The target is a lipoprotein, or possibly one domain of it.

Target sequence: MKKIALLTVLLALSGCVQVDDYREVVKTPAPAGLAGYWQSQGPQSEMVSPEAIATLVVTPEGDTLDCRQWQRVIALPGKLTQRSDDWYNVTNKRDVYSVEREGDTLEYAGMTMKRVERPTQECADYLQKNPLETKLP

Starting nanobody, numbered sequentially rather than by an antibody scheme: QVQLQESGGGLVQAGGSLRLSCAASGSISSFATWTWYRQAPGKQREWVATMAYDDSTAYASSVEGRFTLSRDNAKNTVYLQMNSLKPEDTAVYYCNLWIGVTMYWGQGTQVTVSS

Co-folded model of the target and the binder:
Amino acid sequence: MKKIALLTVLLALSGCVQVDDYREVVKTPAPAGLAGYWQSQGPQSEMVSPEAIATLVVTPEGDTLDCRQWQRVIALPGKLTQRSDDWYNVTNKRDVYSVEREGDTLEYAGMTMKRVERPTQECADYLQKNPLETKLP
Amino acid sequence: QVQLQESGGGLVQAGGSLRLSCAASGSISSFATWTWYRQAPGKQREWVATMAYDDSTAYASSVEGRFTLSRDNAKNTVYLQMNSLKPEDTAVYYCNLWIGVTMYWGQGTQVTVSS
């Protein structure tokens, strides 16, 4: 805490992303390149089953879902937020992952993802039971 | 609730141009996102271009530099200007409007590019 506070003073000029309280994360509406349904291509790593699927949902309002599935679904809602010129997903567990569009793909959490028309049925079922918060101005 | 109507499709020679329109009926959110998709015969539907609430745009690499999105908020209409058309652009083009967790789809408009 004390070392973080000192670094926070120095980083006020450098722009470090740190989340102490998820409720205080500023949800930012998505720019065109980021809104969408994104899905991992092929095996996520050599150490993960090729049947494992990662899905990132980014809504226009900046609500997100980080949805990982293999034998069961683990889904974390989150908020899209911008710091300087960089975009991040902050999950409700306070994980912070950069979000970078590169041509037709998205780089997220160490994965290269492609845009898909819809989430997997399992992630869609989660969303139906747990709707993302949408705040319309 | 929201209904989308595409128009502007047709037959055009390679190298030609078309402008597609997508008009929304009803009230839409200021954060709504407009997207064009296309589907060629026997292929999966693919993303073409997106316009967000702040007029930012993104394009598939296959169309970047040739297609341009614009909109007219007074008419609740988005436009896709398609220049330098190629036979590979032949498809049914679908307009999509995304509000919250709901997507609205139009019926599609046929674009055919002859060589």

All structures and outcomes below are model predictions, and none was tested in an experiment.

The first step combined M51L and A58Y in the binder's CDR2 with I99K in CDR3. Binder A58 had rested against target A32, M51 had grazed the same residue, and I99 had grazed target E61. The variant was predicted to bind far worse than the starting design, which remained the baseline. No reliable pose emerged. A tyrosine may have crowded target A32, but the three edits could not be judged separately.

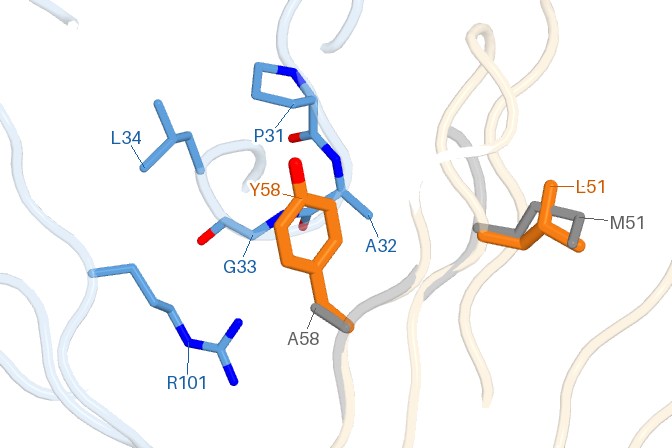
A58Y and M51L overlaid on the baseline pose near target A32 and R101, with old side chains gray, new ones orange and target residues blue. Dashes in these pictures mark polar contacts in a single prediction; a bond that most other predictions lack is treated as absent in the text.

The next step made S29Y in CDR1, A58D and G100R. Binder S29 had skimmed target E61, G100 had hydrogen-bonded to E61 through its backbone, and A58 lay on target A32. In the model, this variant performed better than the baseline and replaced it. D58 packed against target A32 and G33 and formed salt bridges with target R101 and R115. R100 kept the backbone bond and leaned on target E61 and T134, while Y29 only brushed target L136. An acid beside two arginines was a plausible source of the gain, though it was not tested alone.

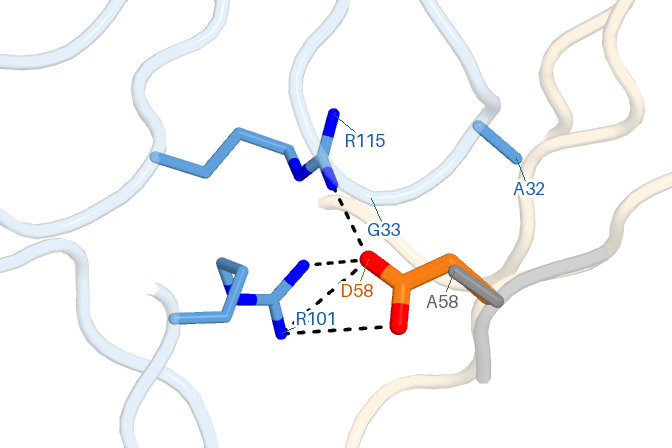
A58D with target A32, G33, R101 and R115.

D54Y changed a CDR2 aspartate that had lightly touched target P31. Following this edit, predicted binding was sharply reduced, and the baseline stood. Y54 found no lasting partner on the target. The contacts did not explain so large a loss, although the aspartate may have helped shape its loop.

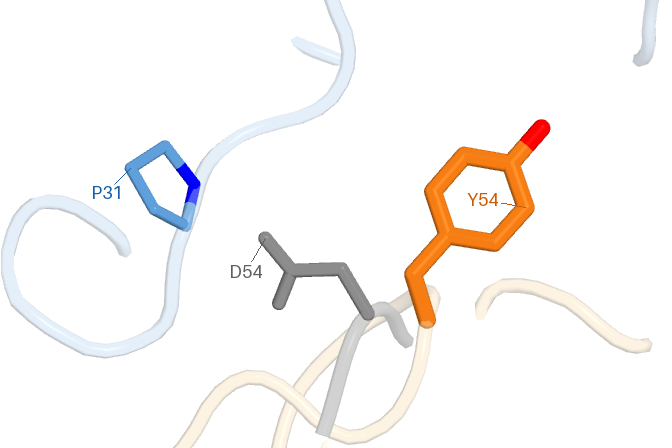
D54Y beside target P31.

S30R and W98M came together. Binder S30, in CDR1, had no persistent target contact, whereas W98, in CDR3, spread across target G36, Y37 and V57 through P60. The double mutant was expected to bind more avidly and became the baseline. R30 stayed clear of the target, and M98 covered only target G36, Y37 and P60. However, binder F31 gained target P60, T33 gained target A35, and the V101 backbone hydrogen-bonded to target Y37. A slimmer, flexible side chain may have let its neighbours settle closer, though S30R could also have contributed.

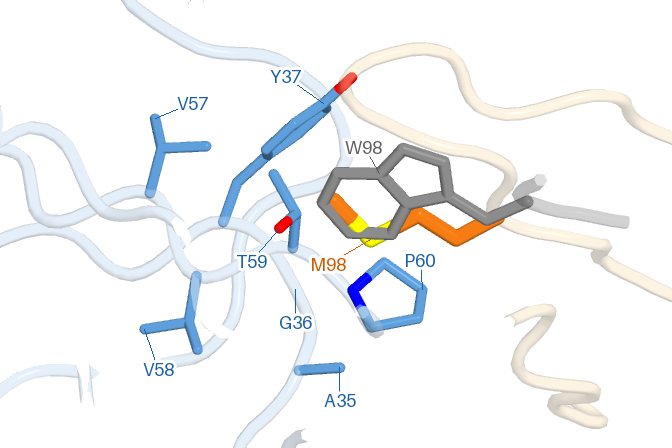
W98M with target A35, G36, Y37 and V57 through P60.

A52F enlarged a CDR2 alanine that sat against target P31 and A32. The variant was computed to bind much less strongly and was dropped. The model could not place it with confidence, suggesting that there was too little room for a ring against this target loop.

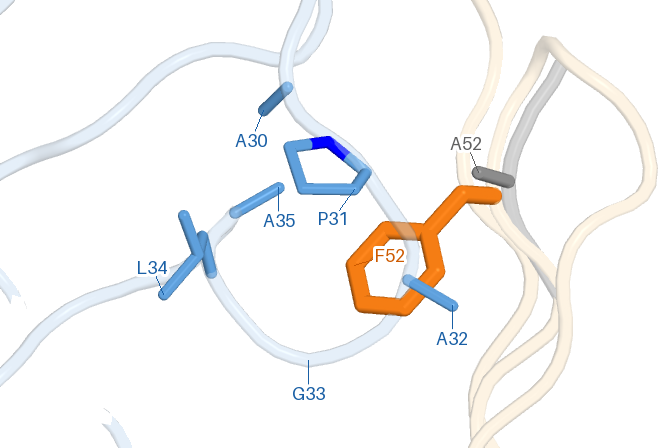
A52F overlaid on the baseline pose beside target A30 through A35.

T33D put an acid in CDR1, where threonine had contacted target A35 and P60. This variant was predicted to bind better and became the baseline. D33 kept only target P60. Binder T50 picked up target G33, while contacts from binder Y29 to target E61 and from A52 to target P31 disappeared, as did the S56 hydrogen bond to the backbone of target A32. With no new salt bridge, the contacts offered no clear reason for the gain.

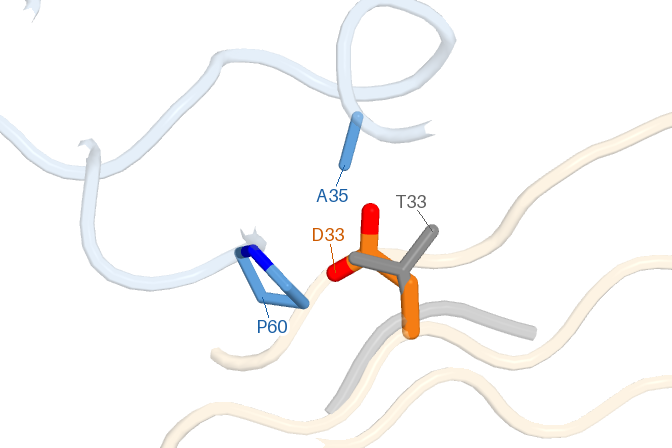
T33D with target A35 and P60.

R100G restored the original glycine in CDR3, where the arginine by then only skimmed target T59, P60 and E61. The variant performed on par with the baseline in the model, so R100 stayed. G100 skimmed the same residues, and the backbone of binder W47 gained a hydrogen bond to target D104. The arginine side chain appeared dispensable, hinting that its companion edits had mattered more to the earlier gain.

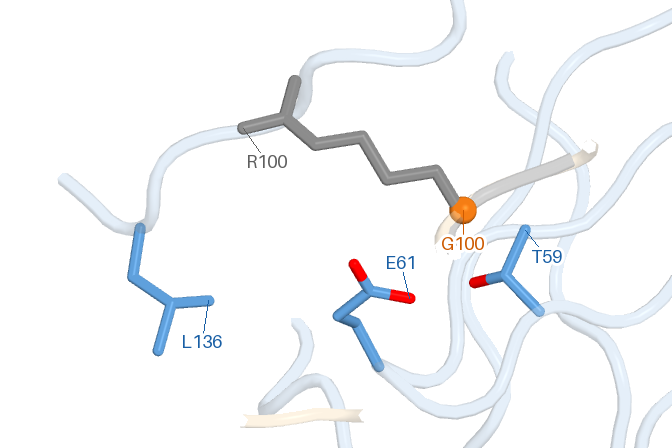
R100G with target T59, E61 and L136.

R100L placed leucine at the same lightly engaged position. After this edit, computed binding fell steeply, and the arginine was retained. The nanobody adopted a different pose, with the L100 backbone hydrogen-bonded to target Y37. Since glycine was tolerated, losing the charge was an unlikely cause. A hydrophobic side chain here may instead have favored another arrangement of the loop.

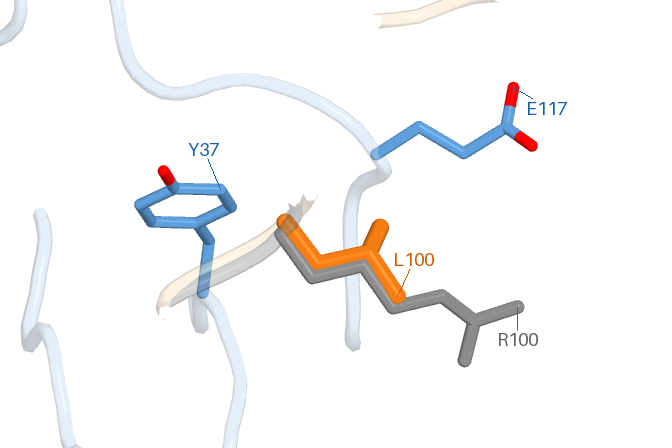
R100L with target Y37 and E117, the baseline binder overlaid on the variant's pose.

M98F exchanged the methionine lying on target A35, G36, Y37 and P60 for an aromatic ring. The mutant was expected to bind about as well as the baseline, which was kept. F98 held those contacts and added target T59, while binder T50 lost target G33. This patch seemed to accept either hydrophobic shape.

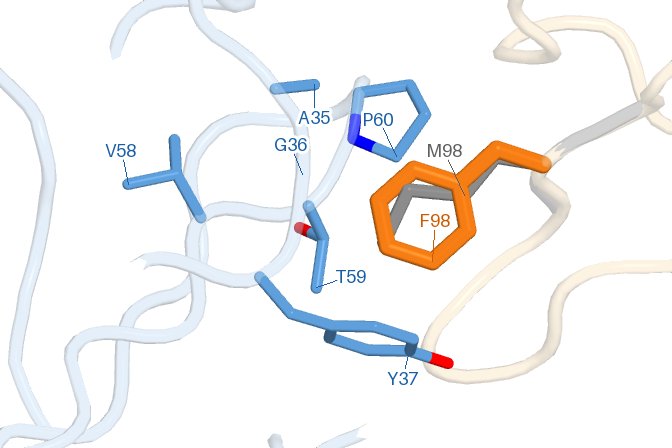
M98F with target A35, G36, Y37, T59 and P60.

A52L, S56M and R100H formed the next step. Binder A52 had pressed on target A32, S56 had grazed it, and R100 had grazed target T59 through E61. The variant was predicted to bind much less strongly and was set aside. In a different pose, L52 and M56 met target Q121, M56 also reached target D125, and the H100 backbone bonded to target Y37. The result echoed both A52F and R100L, so no single edit could be blamed.

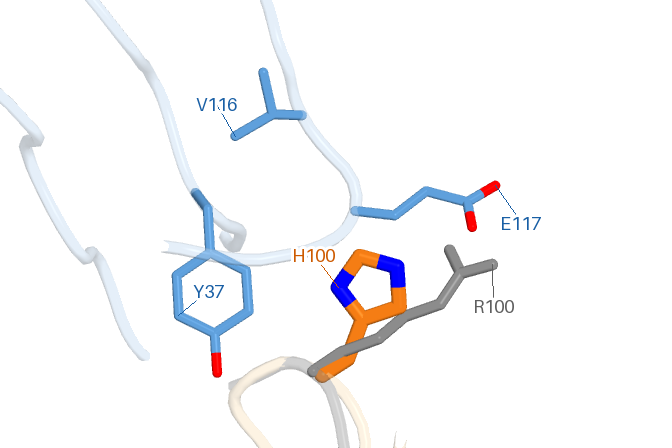
R100H with target Y37, V116 and E117, the baseline binder overlaid on the variant's pose.

F31M, M98V and V101L altered three hydrophobic binder residues. F31 had contacted target P29, P60, E61 and L136, and M98 had covered the patch around target Y37. V101 had packed on target L127 and L132, with its backbone bonded to target Y37. The variant was modelled as binding far worse, leaving the baseline in place. The pose shifted: M31 kept only target P60, V98 lost steady contact, and L101 moved onto target G36, Y37, T59 and L136. Binder R45 also lost its salt bridge to target E117. Valine may have been too short at 98, with L101 sliding into the vacancy.

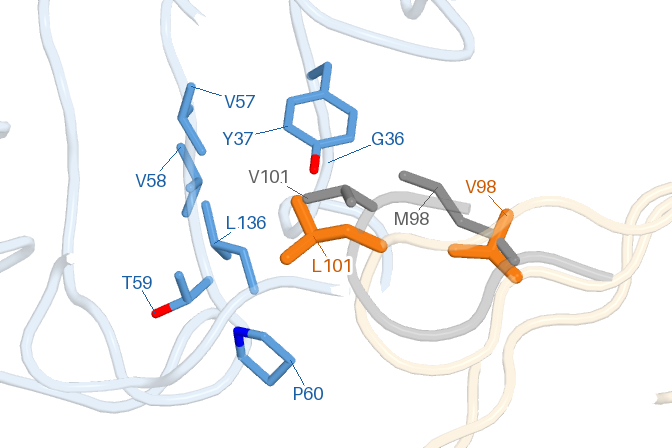
V101L and M98V with target G36, Y37, T59, P60 and L136, the baseline binder overlaid on the variant's pose.

V101E by itself introduced a charge where the CDR3 valine met target L127 and L132. The variant performed far worse in the predictions and was discarded. It had no dependable pose, probably because a carboxylate is costly to bury against leucines.

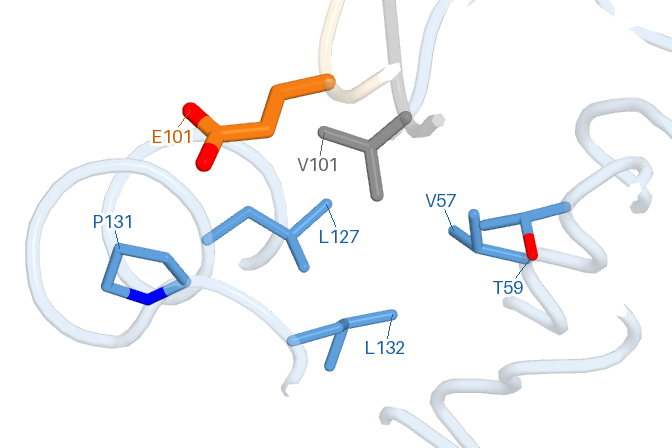
V101E overlaid on the baseline pose near target V57, T59, L127 and L132.

F31W, M98Y and V101A revisited the binder residues that lay on target P29 and P60, on target Y37, and on the two target leucines, respectively. Following these edits, predicted binding was greatly weakened, and none was kept. No pose could be trusted. Extra bulk at 31, a hydroxyl at 98 or lost packing at 101 could each have been responsible.

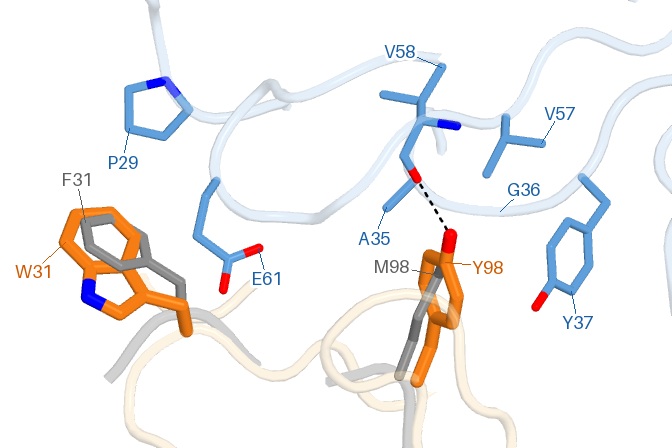
M98Y and F31W with target P29, G36, Y37, V58 and E61.

Another step joined A32D, Y53H and D58N. The binder's own A32, in CDR1, had grazed target P60, Y53 had rested on target P29, and D58 had touched target A32 and paired with target R101. The mutant was expected to bind far less avidly, so the baseline held. Its placement was uncertain. Asparagine cannot form the salt bridge, a plausible cost, but the other two edits clouded that reading.

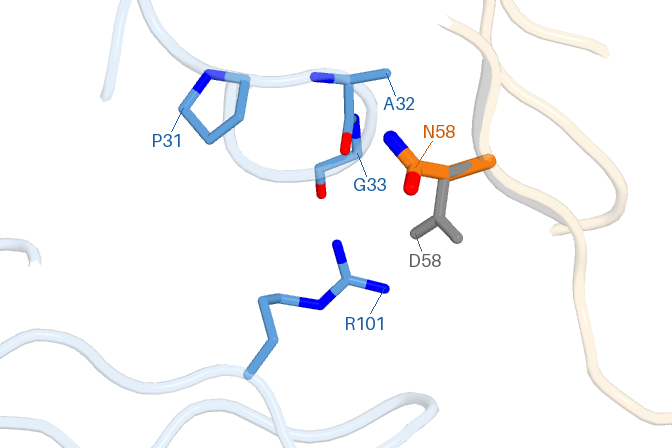
D58N overlaid on the baseline pose near target A32, G33 and R101.

R100N put a small polar residue where arginine skimmed target T59 through E61. The variant was predicted to bind about as strongly and was not adopted. N100 brushed target T59, P60, L132 and E133. Binder Y29 gained a hydrogen bond to target E61 and packing on E61 and K135, while F31 lost target L136. As with glycine, the position seemed to need little from its side chain.

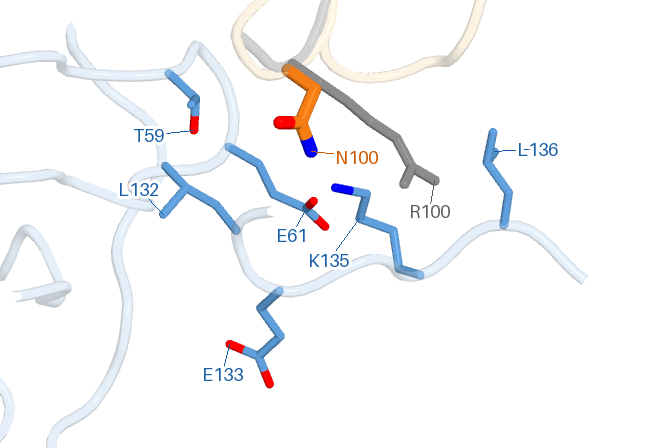
R100N with target T59, E61, L132 and E133.

S56A removed the hydroxyl from a CDR2 serine that just reached target A32. The variant was computed to bind about equally, and the serine stayed. A56 made the same faint contact. The serine's hydrogen bond had already vanished with T33D, so there was probably little to lose.

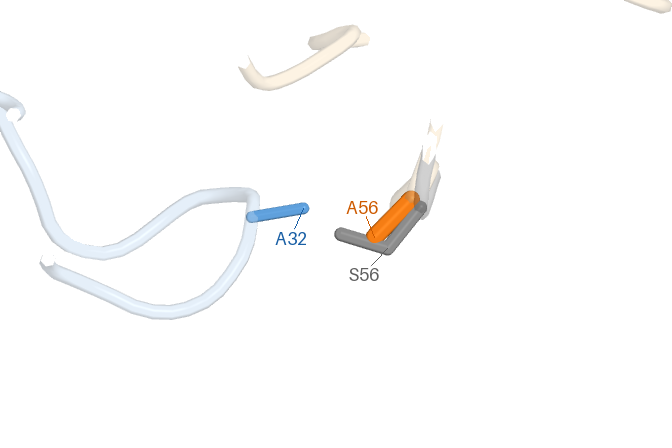
S56A beside target A32.

F31I replaced the CDR1 ring that contacted target P29, P60, E61 and L136. Against the target, the variant was modelled as on par with the baseline, which kept F31. I31 retained target P60 and E61, and binder Y29 also packed on E61, perhaps compensating. An aromatic ring did not appear essential here.

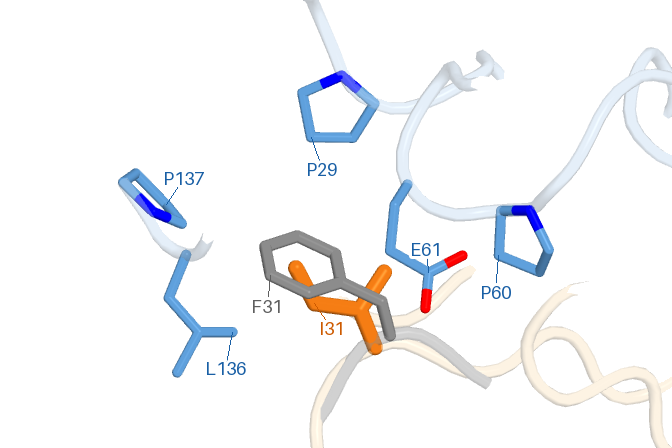
F31I with target P29, P60, E61, L136 and P137.

The best design overall was therefore the baseline set by T33D, carrying S29Y, S30R, T33D, A58D, W98M and G100R. It had a confidently modelled interface and was predicted to bind far better than the starting nanobody.

Final sequence: QVQLQESGGGLVQAGGSLRLSCAASGSIYRFADWTWYRQAPGKQREWVATMAYDDSTDYASSVEGRFTLSRDNAKNTVYLQMNSLKPEDTAVYYCNLMIRVTMYWGQGTQVTVSS

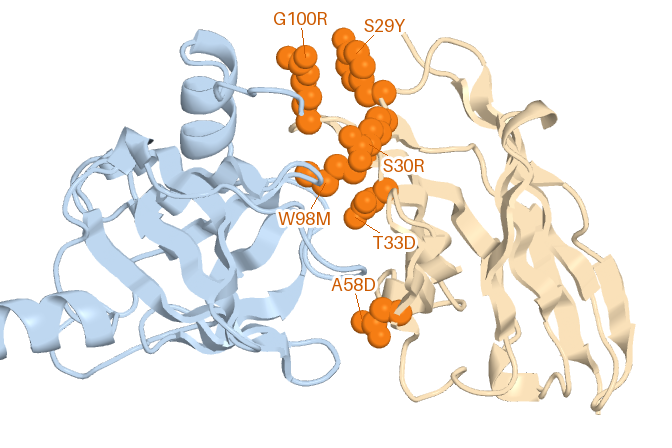
The final complex, with the target pale blue, the binder pale orange and side chains that differ from the start as orange spheres.

The predictions favored a binder with a hydrophobic centre and charge pairs alongside it. At binder position 98, methionine or phenylalanine suited the patch formed by target A35, G36, Y37 and P60, with binder M103 packing beside it. Valine at 101 suited target L127 and L132, and phenylalanine or isoleucine at 31 covered target P60 and E61. Aspartate was preferred to threonine at 33, for unclear reasons. Aspartate at 58, facing target R101, appeared valuable, although its effect was never isolated. In the unedited framework, binder R45 paired with target E117, while binder Y37 and W47 packed on target R115.

The predictions also favored keeping binder position 52 small against target A32. Position 56 accepted serine or alanine, and position 100 accepted arginine, glycine or asparagine. The clearest things to avoid were phenylalanine at 52, tyrosine in place of D54, leucine at 100 and glutamate at 101. Two of those positions hardly touched the target, so light contact did not mean that a residue could be changed freely.